# Designing a nanobody against a Rhodobacterales isochorismatase

The target is isochorismatase from Rhodobacterales, possibly a single domain of it: MTVKTDLSPAWLAARVQKMIEDDCDIDPAENLVLYGLDSIAVMTFSSELKQMGVEASFEELAREPTLDAWWALIQPRL

The starting binder is a nanobody, numbered sequentially along its chain: EVQLVESGGGLVQPGRSLTLSCAASGFIARRAILGWYRQAPGKQRELVAAINSDGTNYADSVKGRFTISRDNAKNSIYLQMNSLRPEDTALYYCARIGVLLGKITGVVWGQGTQVTVSS

This is the structural model for those sequences.
């Protein structure tokens, strides 16, 4: 069970590893689509964040799909 | 930083075969899309073949003649080119391909390997 207070950059990296089904090291500045991230995963992630009380739309996440950009989007909305 | 290193290019006669190889110097996610692009003189770079966990895709001009394959143990992909024609002459690039909403949204490729098909 994941709750809002458990979110961190490390959590985000691990969550993305699960989305791409790979535990490789992810460059936080590199575009996640190069790691195989797809639109369904982004839509699912947006829904999961909303269930935790973090409003981050598909459009906002898709604009710059990097670990760095996603954390910058999530952190102020905790 | 992942680097892609192509090899196997050269000068060959029409009708002959050639195999291109591409080795990655770092991690490649299993679900990543990999492929081959080519650029002939005076033309735009075009996708030739792509491979992911679900299958392969080819440009119409190479279907039936070219085959892409992947060896995960060697962190490599290959392009088998049969029945080569002069119009296949190009600089061939191995590539990491990103797709979002059904559109290619990012490509990273290497320095390329030259294939020249000439009598």
């Amino acid at each position: 069970m994941t709750v809002k207070t458990d979110l961190s950059p490390a959590w985000l990296a691990a969550r993305v590893q699960k989305m791409i089904e790979d535990d490789c090291d992810i460059d936080p500045a590199e575009n996640l689509v190069l790691y195989g991230l797809d639109s369904i995963a982004v839509m699912t992630f947006s829904s999961e964040l909303k269930q935790m009380g973090v409003e981050a739309s598909f459009e906002e996440l898709a604009r710059e799909p990097t670990l760095d950009a996603w954390w910058a989007l999530i952190q102020p909305r905790l | 930083e992942v680097q892609l290193v192509e090899s196997g290019g050269g000068l060959v006669q029409p009708g002959r075969s050639l195999t291109l190889s591409c080795a990655a110097s770092g991690f490649i996610a299993r679900r990543a899309i990999l492929g081959w692009y080519r650029q002939a003189p005076g033309k735009q770079r075009e996708l030739v073949a792509a491979i992911n966990s679900d299958g392969t895709n080819y440009a119409d001009s190479v279907k039936g003649r070219f085959t892409i394959s992947r060896d995960n143990a060697k962190n490599s992909i290959y392009l088998q080119m049969n029945s080569l024609r002069p119009e296949d002459t190009a600089l061939y690039y191995c590539a990491r391909i990103g797709v979002l909403l059904g559109k290619i949204t990012g490509v990273v490729w290497g320095q390329g390997t030259q294939v020249t098909v000439s009598s």

All structures and binding outcomes here are computed predictions, not measurements.

1. The first step is R31I/A32I, in the binder's CDR1 loop. R31 rests against target I20 and forms salt bridges with target E21 and D38, while A32 only grazes target L34, Y35 and G36. The pair is predicted to be damaging, so the starting sequence remains the working design. No reliable binding pose emerges. Isoleucine cannot pair with acidic residues, and its branched side chain may also crowd position 32.

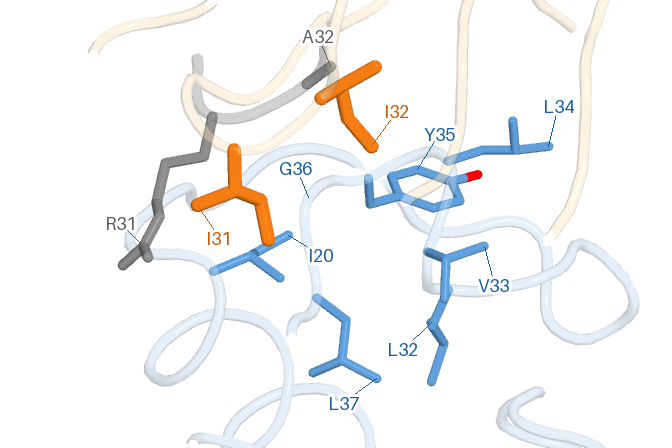
R31I/A32I overlaid on the earlier pose near target I20, L34 and Y35, with old side chains gray, new ones orange and target residues blue. These views use one predicted model apiece and draw its polar contacts as dashes; the text counts only contacts that most of the models share.

2. R96I/L101W changes CDR3. Binder R96 forms a salt bridge with target E30 and leans on target L34; binder L101 touches target F58 and hydrogen-bonds through its backbone to target S39. This step is predicted to be damaging, and the complex has no dependable arrangement. Losing the charge pair could be responsible, as could the bulk of tryptophan.

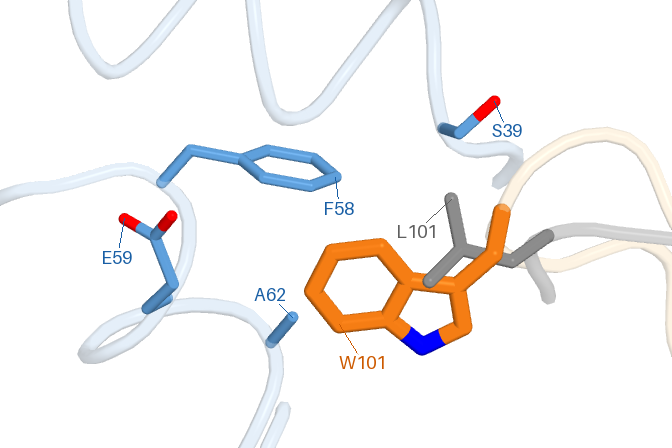
L101W beside target S39, F58, E59 and A62.

3. A32S/G106L replaces two small binder residues. A32 brushes target L34, Y35 and G36, and G106 in CDR3 scarcely reaches target L34. The combination is predicted to be advantageous, and both substitutions enter the working design. S32 hydrogen-bonds to the backbone of target L34, while L106 lies against target N31, V33 and L34. A compact hydroxyl and added hydrophobic cover plausibly secure the same stretch of target, though their contributions cannot be separated.

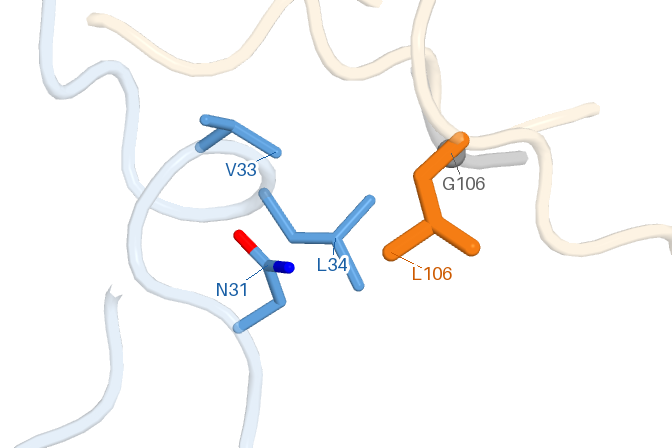
G106L with target N31, V33 and L34.

4. Next comes R30K/R31S. Binder R30 hydrogen-bonds to the backbone of target E21, and its own backbone bonds to target D22. Binder R31 contacts target I20 and E21, with salt bridges to E21 and D38. The change is predicted to be severely damaging, leaving no credible pose. Serine gives up a positive charge facing an acidic patch, and lysine may not reproduce arginine's hydrogen bonding.

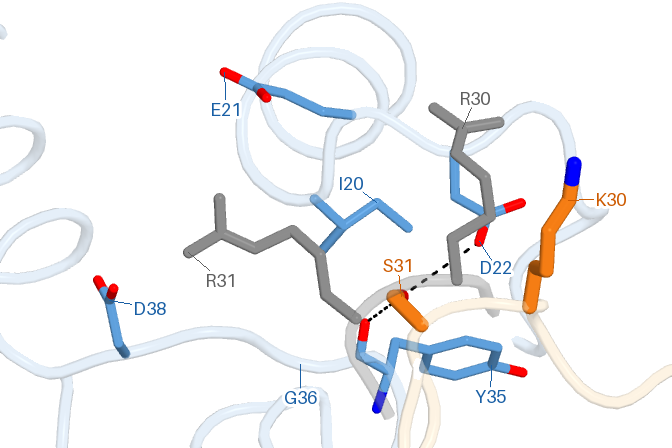
R30K/R31S near target I20, E21, D22 and D38.

5. R30N/G98D alters both loops. Binder R30 has its hydrogen bonds to target E21 and D22, and binder G98 lightly touches target V33 and L34. Together the substitutions are predicted to be strongly damaging. The binder finds no convincing position, perhaps because asparagine lacks arginine's reach and charge, or because aspartate puts a negative charge beside hydrophobic side chains.

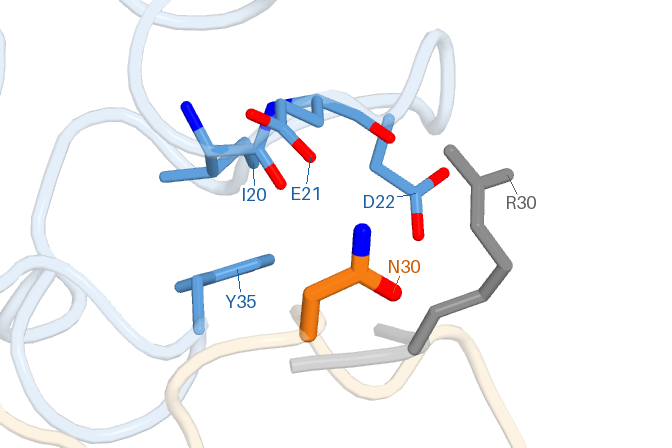
R30N overlaid on the earlier pose, with target I20, E21, D22 and Y35.

6. In L106I/V108A, both original binder residues sit against target L34, and L106 also meets target N31 and V33. The step is predicted to be highly damaging, with no trustworthy pose to inspect. Alanine probably covers less of target L34, while isoleucine branches closer to the backbone than leucine and may fit differently. Staying hydrophobic is apparently not enough.

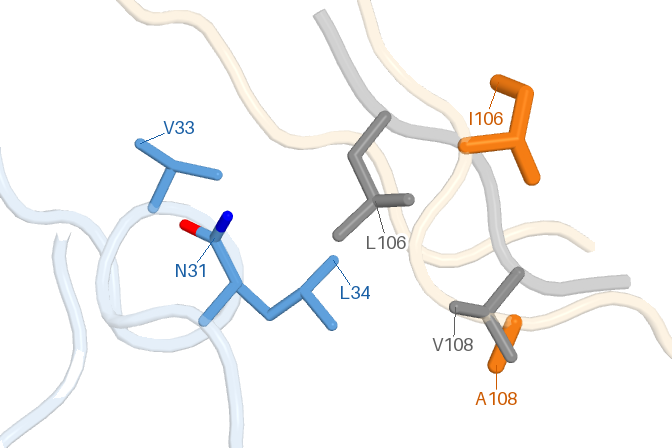
L106I/V108A placed on the earlier pose beside target N31, V33 and L34.

7. A29M lengthens a CDR1 side chain that rests on target Y35. This single substitution is predicted to be damaging. M29 makes no lasting contact with the target, and neighbouring binder R30 loses its backbone hydrogen bond to target D22. Methionine likely cannot fit where alanine did and shifts the loop, so the cost spreads beyond the substituted residue.

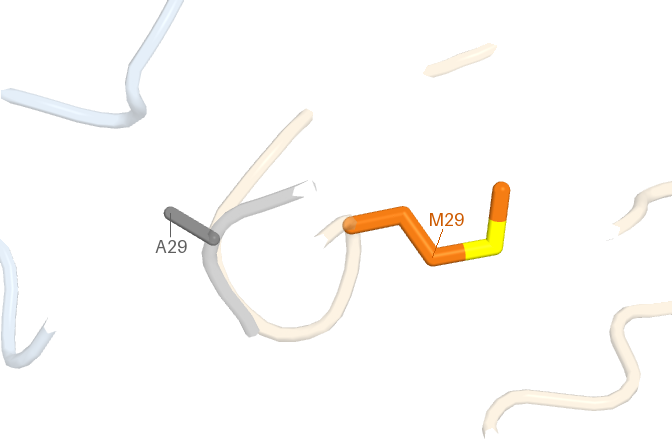
A29M with the old binder overlaid on the new pose and no target residue close enough to draw.

8. I97V/L106R returns to CDR3, where I97 skims target V33 and L34, and L106 contacts target N31, V33 and L34. The pair is predicted to be tolerated, with essentially no change, and is not carried forward. V97 remains peripheral, and R106 keeps contact with target N31 and L34 but not V33. Arginine's long hydrocarbon stem may stand in for much of the leucine.

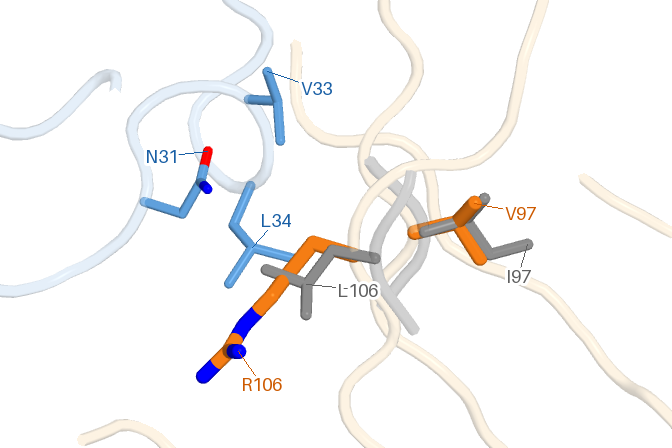
I97V/L106R alongside target N31, V33 and L34.

9. R31D/L106N changes the binder arginine that touches target I20 and pairs with E21 and D38, along with the leucine covering target N31, V33 and L34. The result is predicted to be severely damaging, and no well-defined complex appears. Aspartate would likely be repelled by the acidic patch, while the short, polar asparagine may offer less packing surface than either leucine or arginine.

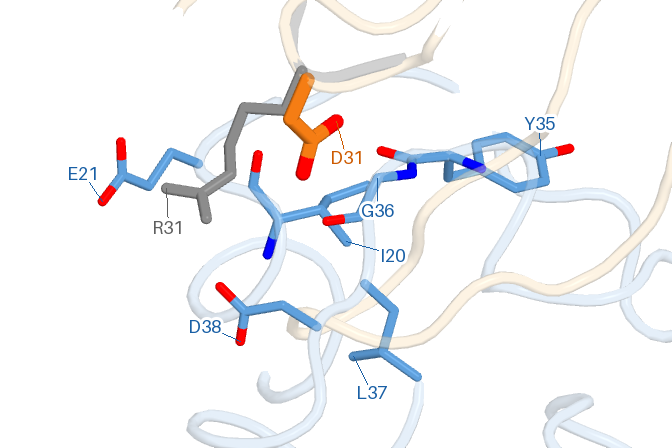
R31D superimposed on the earlier pose near target I20, E21 and D38.

10. S32F puts an aromatic ring in place of the binder serine that hydrogen-bonds to the backbone of target L34. On its own, it is predicted to be strongly damaging, and the pose becomes uncertain. Phenylalanine cannot make that side-chain bond. Since alanine also lacked it and still allowed a pose, crowding by the rigid ring is probably part of the problem.

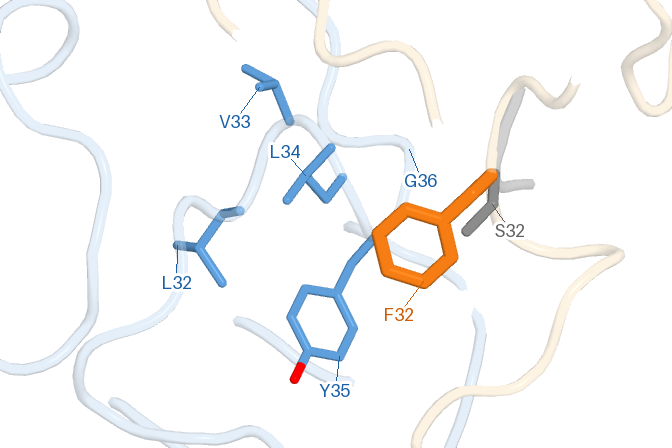
S32F overlaid on the earlier pose beside target V33, L34, Y35 and G36.

11. L100F/L106G enlarges one CDR3 side chain and removes another. L100 contacts target V33, D38, S39 and A62, while L106 covers target N31, V33 and L34. This combination is predicted to be highly damaging and yields no reliable pose. Glycine presumably gives up the packing gained in step 3 and loosens the loop, but the paired change cannot reveal what phenylalanine does alone.

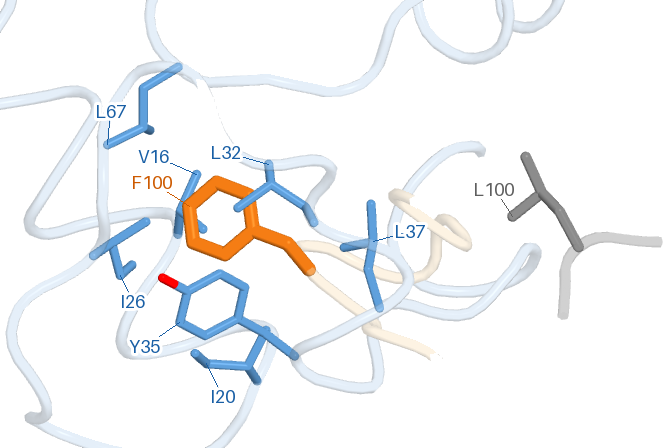
L100F placed on the earlier pose, with target V16, I20, I26, L32, Y35, L37 and L67.

12. F27D/I33L concerns two CDR1 residues with no steady target contact in the working design, although F27 touched target C24 and Y35 at the start. The step is predicted to be advantageous, and both substitutions are kept. Neither new residue holds a contact of its own, but binder A29 now reaches target D22. The contacts do not really explain the gain; a change in loop shape is one possibility.

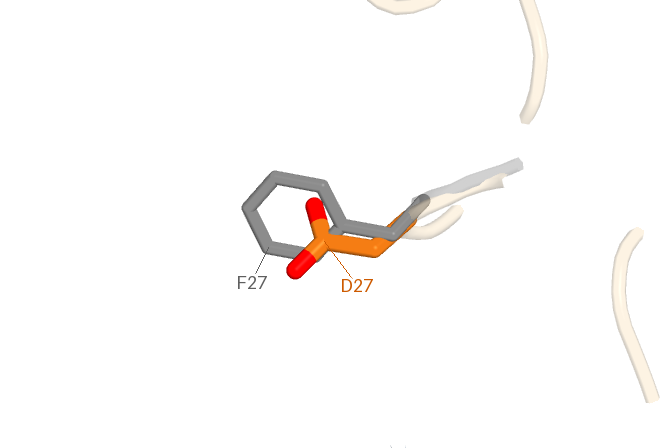
F27D, with no target residue near enough to be shown.

13. R96G/L100H follows. Binder R96 pairs with target E30 and lies against L34, while binder L100 now touches target V33, D38 and S39. The double substitution is predicted to be severely damaging, and the binder cannot be placed with confidence. Glycine offers neither arginine's charge nor its packing, and the more polar histidine may be a poor partner for target V33.

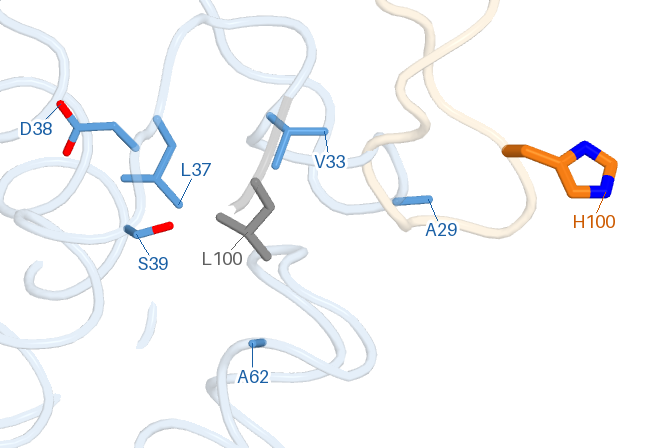
L100H superimposed on the earlier pose near target V33, D38, S39 and A62.

14. L100F is now tried alone, replacing the binder leucine that meets target V33, D38 and S39. It is predicted to be advantageous and joins the working design. F100 retains those contacts and extends to target V42, F58 and A62, suggesting that the ring fills a largely hydrophobic site more completely. Binder D27 gains contact with target C24 and a hydrogen bond to the backbone of target D25, while binder L101 loses its bond to target S39 and its contact with F58. The damage in step 11 may therefore have come from L106G, though CDR1 also differed then.

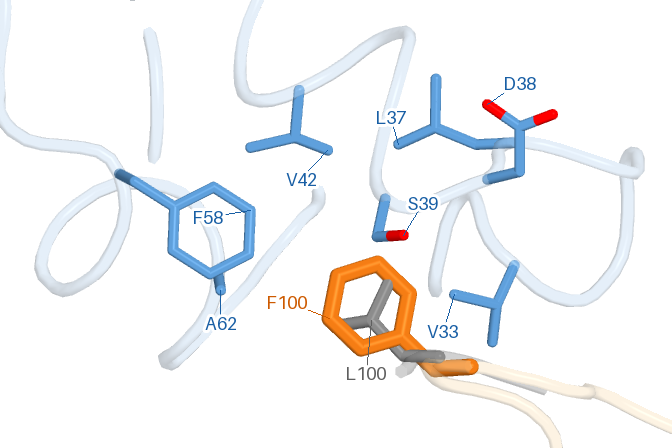
L100F among target V33, D38, S39, V42, F58 and A62.

15. R31K/S32Q revisits CDR1. At this point R31 touches target E21 and forms a salt bridge with it, and S32 bonds to the backbone of target L34. The pair is predicted to be damaging. Yet K31 and Q32 preserve those interactions, Q32 adds packing against target L34, and binder R30 adds packing against target D22. Binder D27 does lose contact with target C24, but the contacts offer no clear explanation.

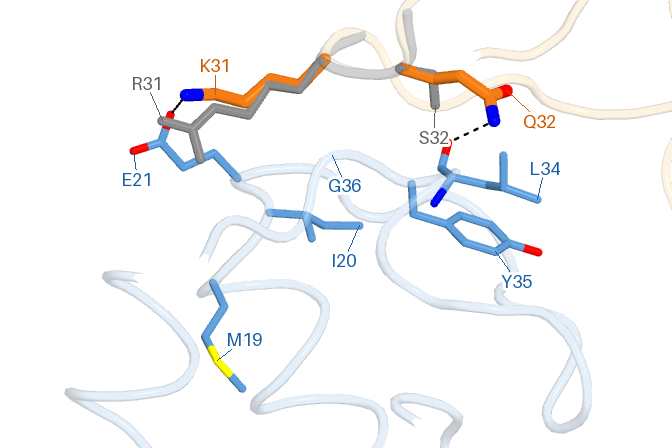
R31K/S32Q with target I20, E21, L34 and Y35.

16. D27E/R96S changes two charged binder residues. D27 touches target C24 and bonds to the backbone of target D25, close to that residue's own negative charge. R96 engages target E30 and L34. The step is predicted to be strongly damaging, with no credible pose. As in steps 2 and 13, loss of the R96 salt bridge is a likely cause, although the longer glutamate could also disturb CDR1.

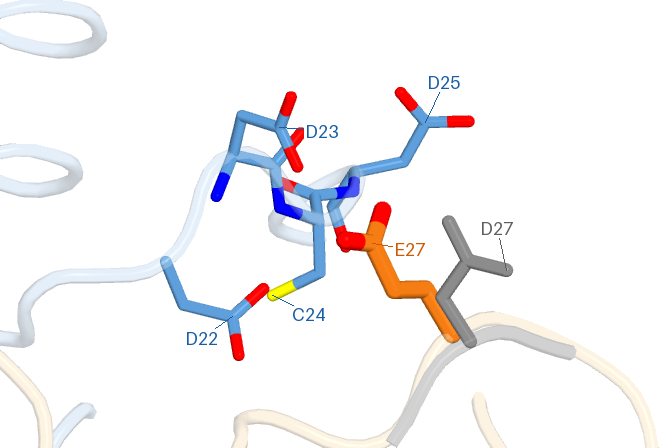
D27E overlaid on the earlier pose beside target D22, D23, C24 and D25.

17. In R30K/L101E, the outgoing binder arginine hydrogen-bonds to target E21 and D22 and now also forms a salt bridge with D22. Binder L101 rests on target S39. These substitutions are predicted to be highly damaging. K30 keeps only the bond from its backbone to target D22, and E101 merely grazes target S39 and F58. Positive charge alone seems not to replace arginine, and glutamate may add a penalty near an already acidic target.

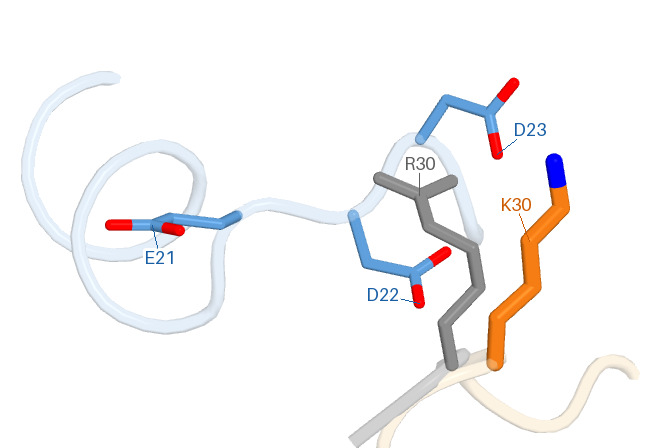
R30K next to target E21, D22 and D23.

18. R30Y/T105L replaces the same binder arginine, with its links to target E21 and D22, and a CDR3 threonine that just reaches target V33. The exchange is predicted to be damaging. L105 now sits against target V33, but Y30 retains only its backbone bond to target D22. The extra hydrophobic contact apparently does not make up for arginine's lost salt bridge and side-chain hydrogen bond.

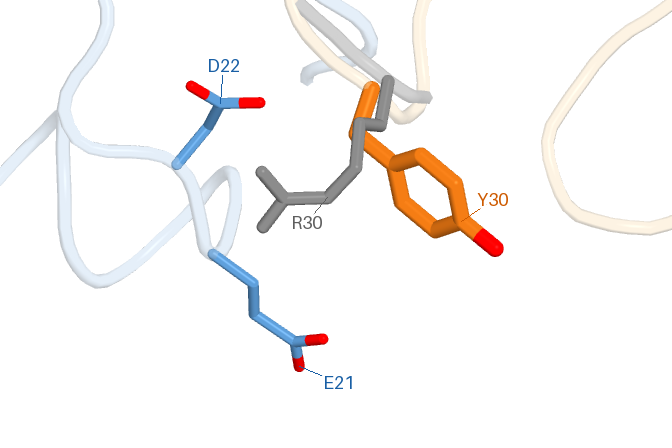
R30Y beside target E21 and D22.

19. R30I/F100S changes binder R30, which engages target E21 and D22, and binder F100, which contacts target V33, D38, S39, V42, F58 and A62. This step is predicted to be severely damaging, and no dependable pose remains. It probably weakens two anchors at once, since isoleucine cannot pair with the acidic loop and serine is too small and polar to replace the ring.

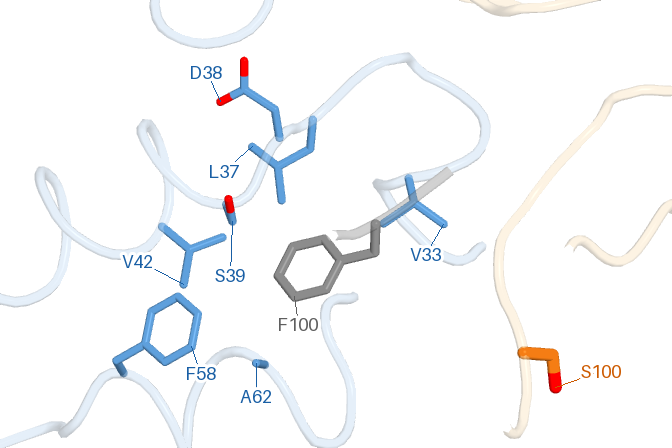
F100S placed on the earlier pose among target V33, V42, F58 and A62.

The best design overall is the working design from step 14, carrying F27D/A32S/I33L/L100F/G106L: EVQLVESGGGLVQPGRSLTLSCAASGDIARRSLLGWYRQAPGKQRELVAAINSDGTNYADSVKGRFTISRDNAKNSIYLQMNSLRPEDTALYYCARIGVFLGKITLVVWGQGTQVTVSS

It is predicted to be far better than the starting nanobody, with moderate confidence in the modelled interface.

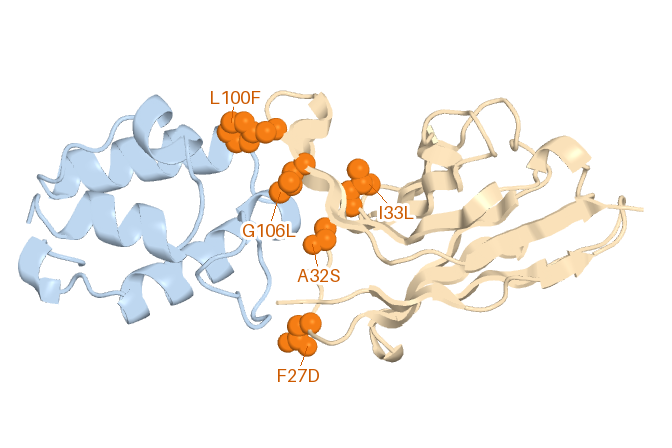
The whole final complex, with the target pale blue, the binder pale orange and side chains that differ from the start as orange spheres.

The predictions favor a binder that meets this target's acidic loop residues with arginines: R30 at target E21 and D22, R31 at target E21, and R96 at target E30. Every step that replaces one is predicted to be damaging, even with lysine, although each also includes a second substitution.

They also favor hydrophobic cover nearby. The clearest case is phenylalanine at binder position 100, reaching target V33, V42, F58 and A62. Target L34 is held by packing from binder R96, L106 and V108, and by a hydrogen bond from the small S32 to its backbone. Position 106 appears to accept arginine as well as leucine. Binder D27 and L33 are favored as a pair, for reasons the contacts leave open.

On the binder, the predictions argue against a long side chain at 29 and a bulky ring at 32. With less certainty, because the substitutions come in pairs, they also discourage acidic residues at 31, 98 or 101 and small side chains at 100, 106 or 108.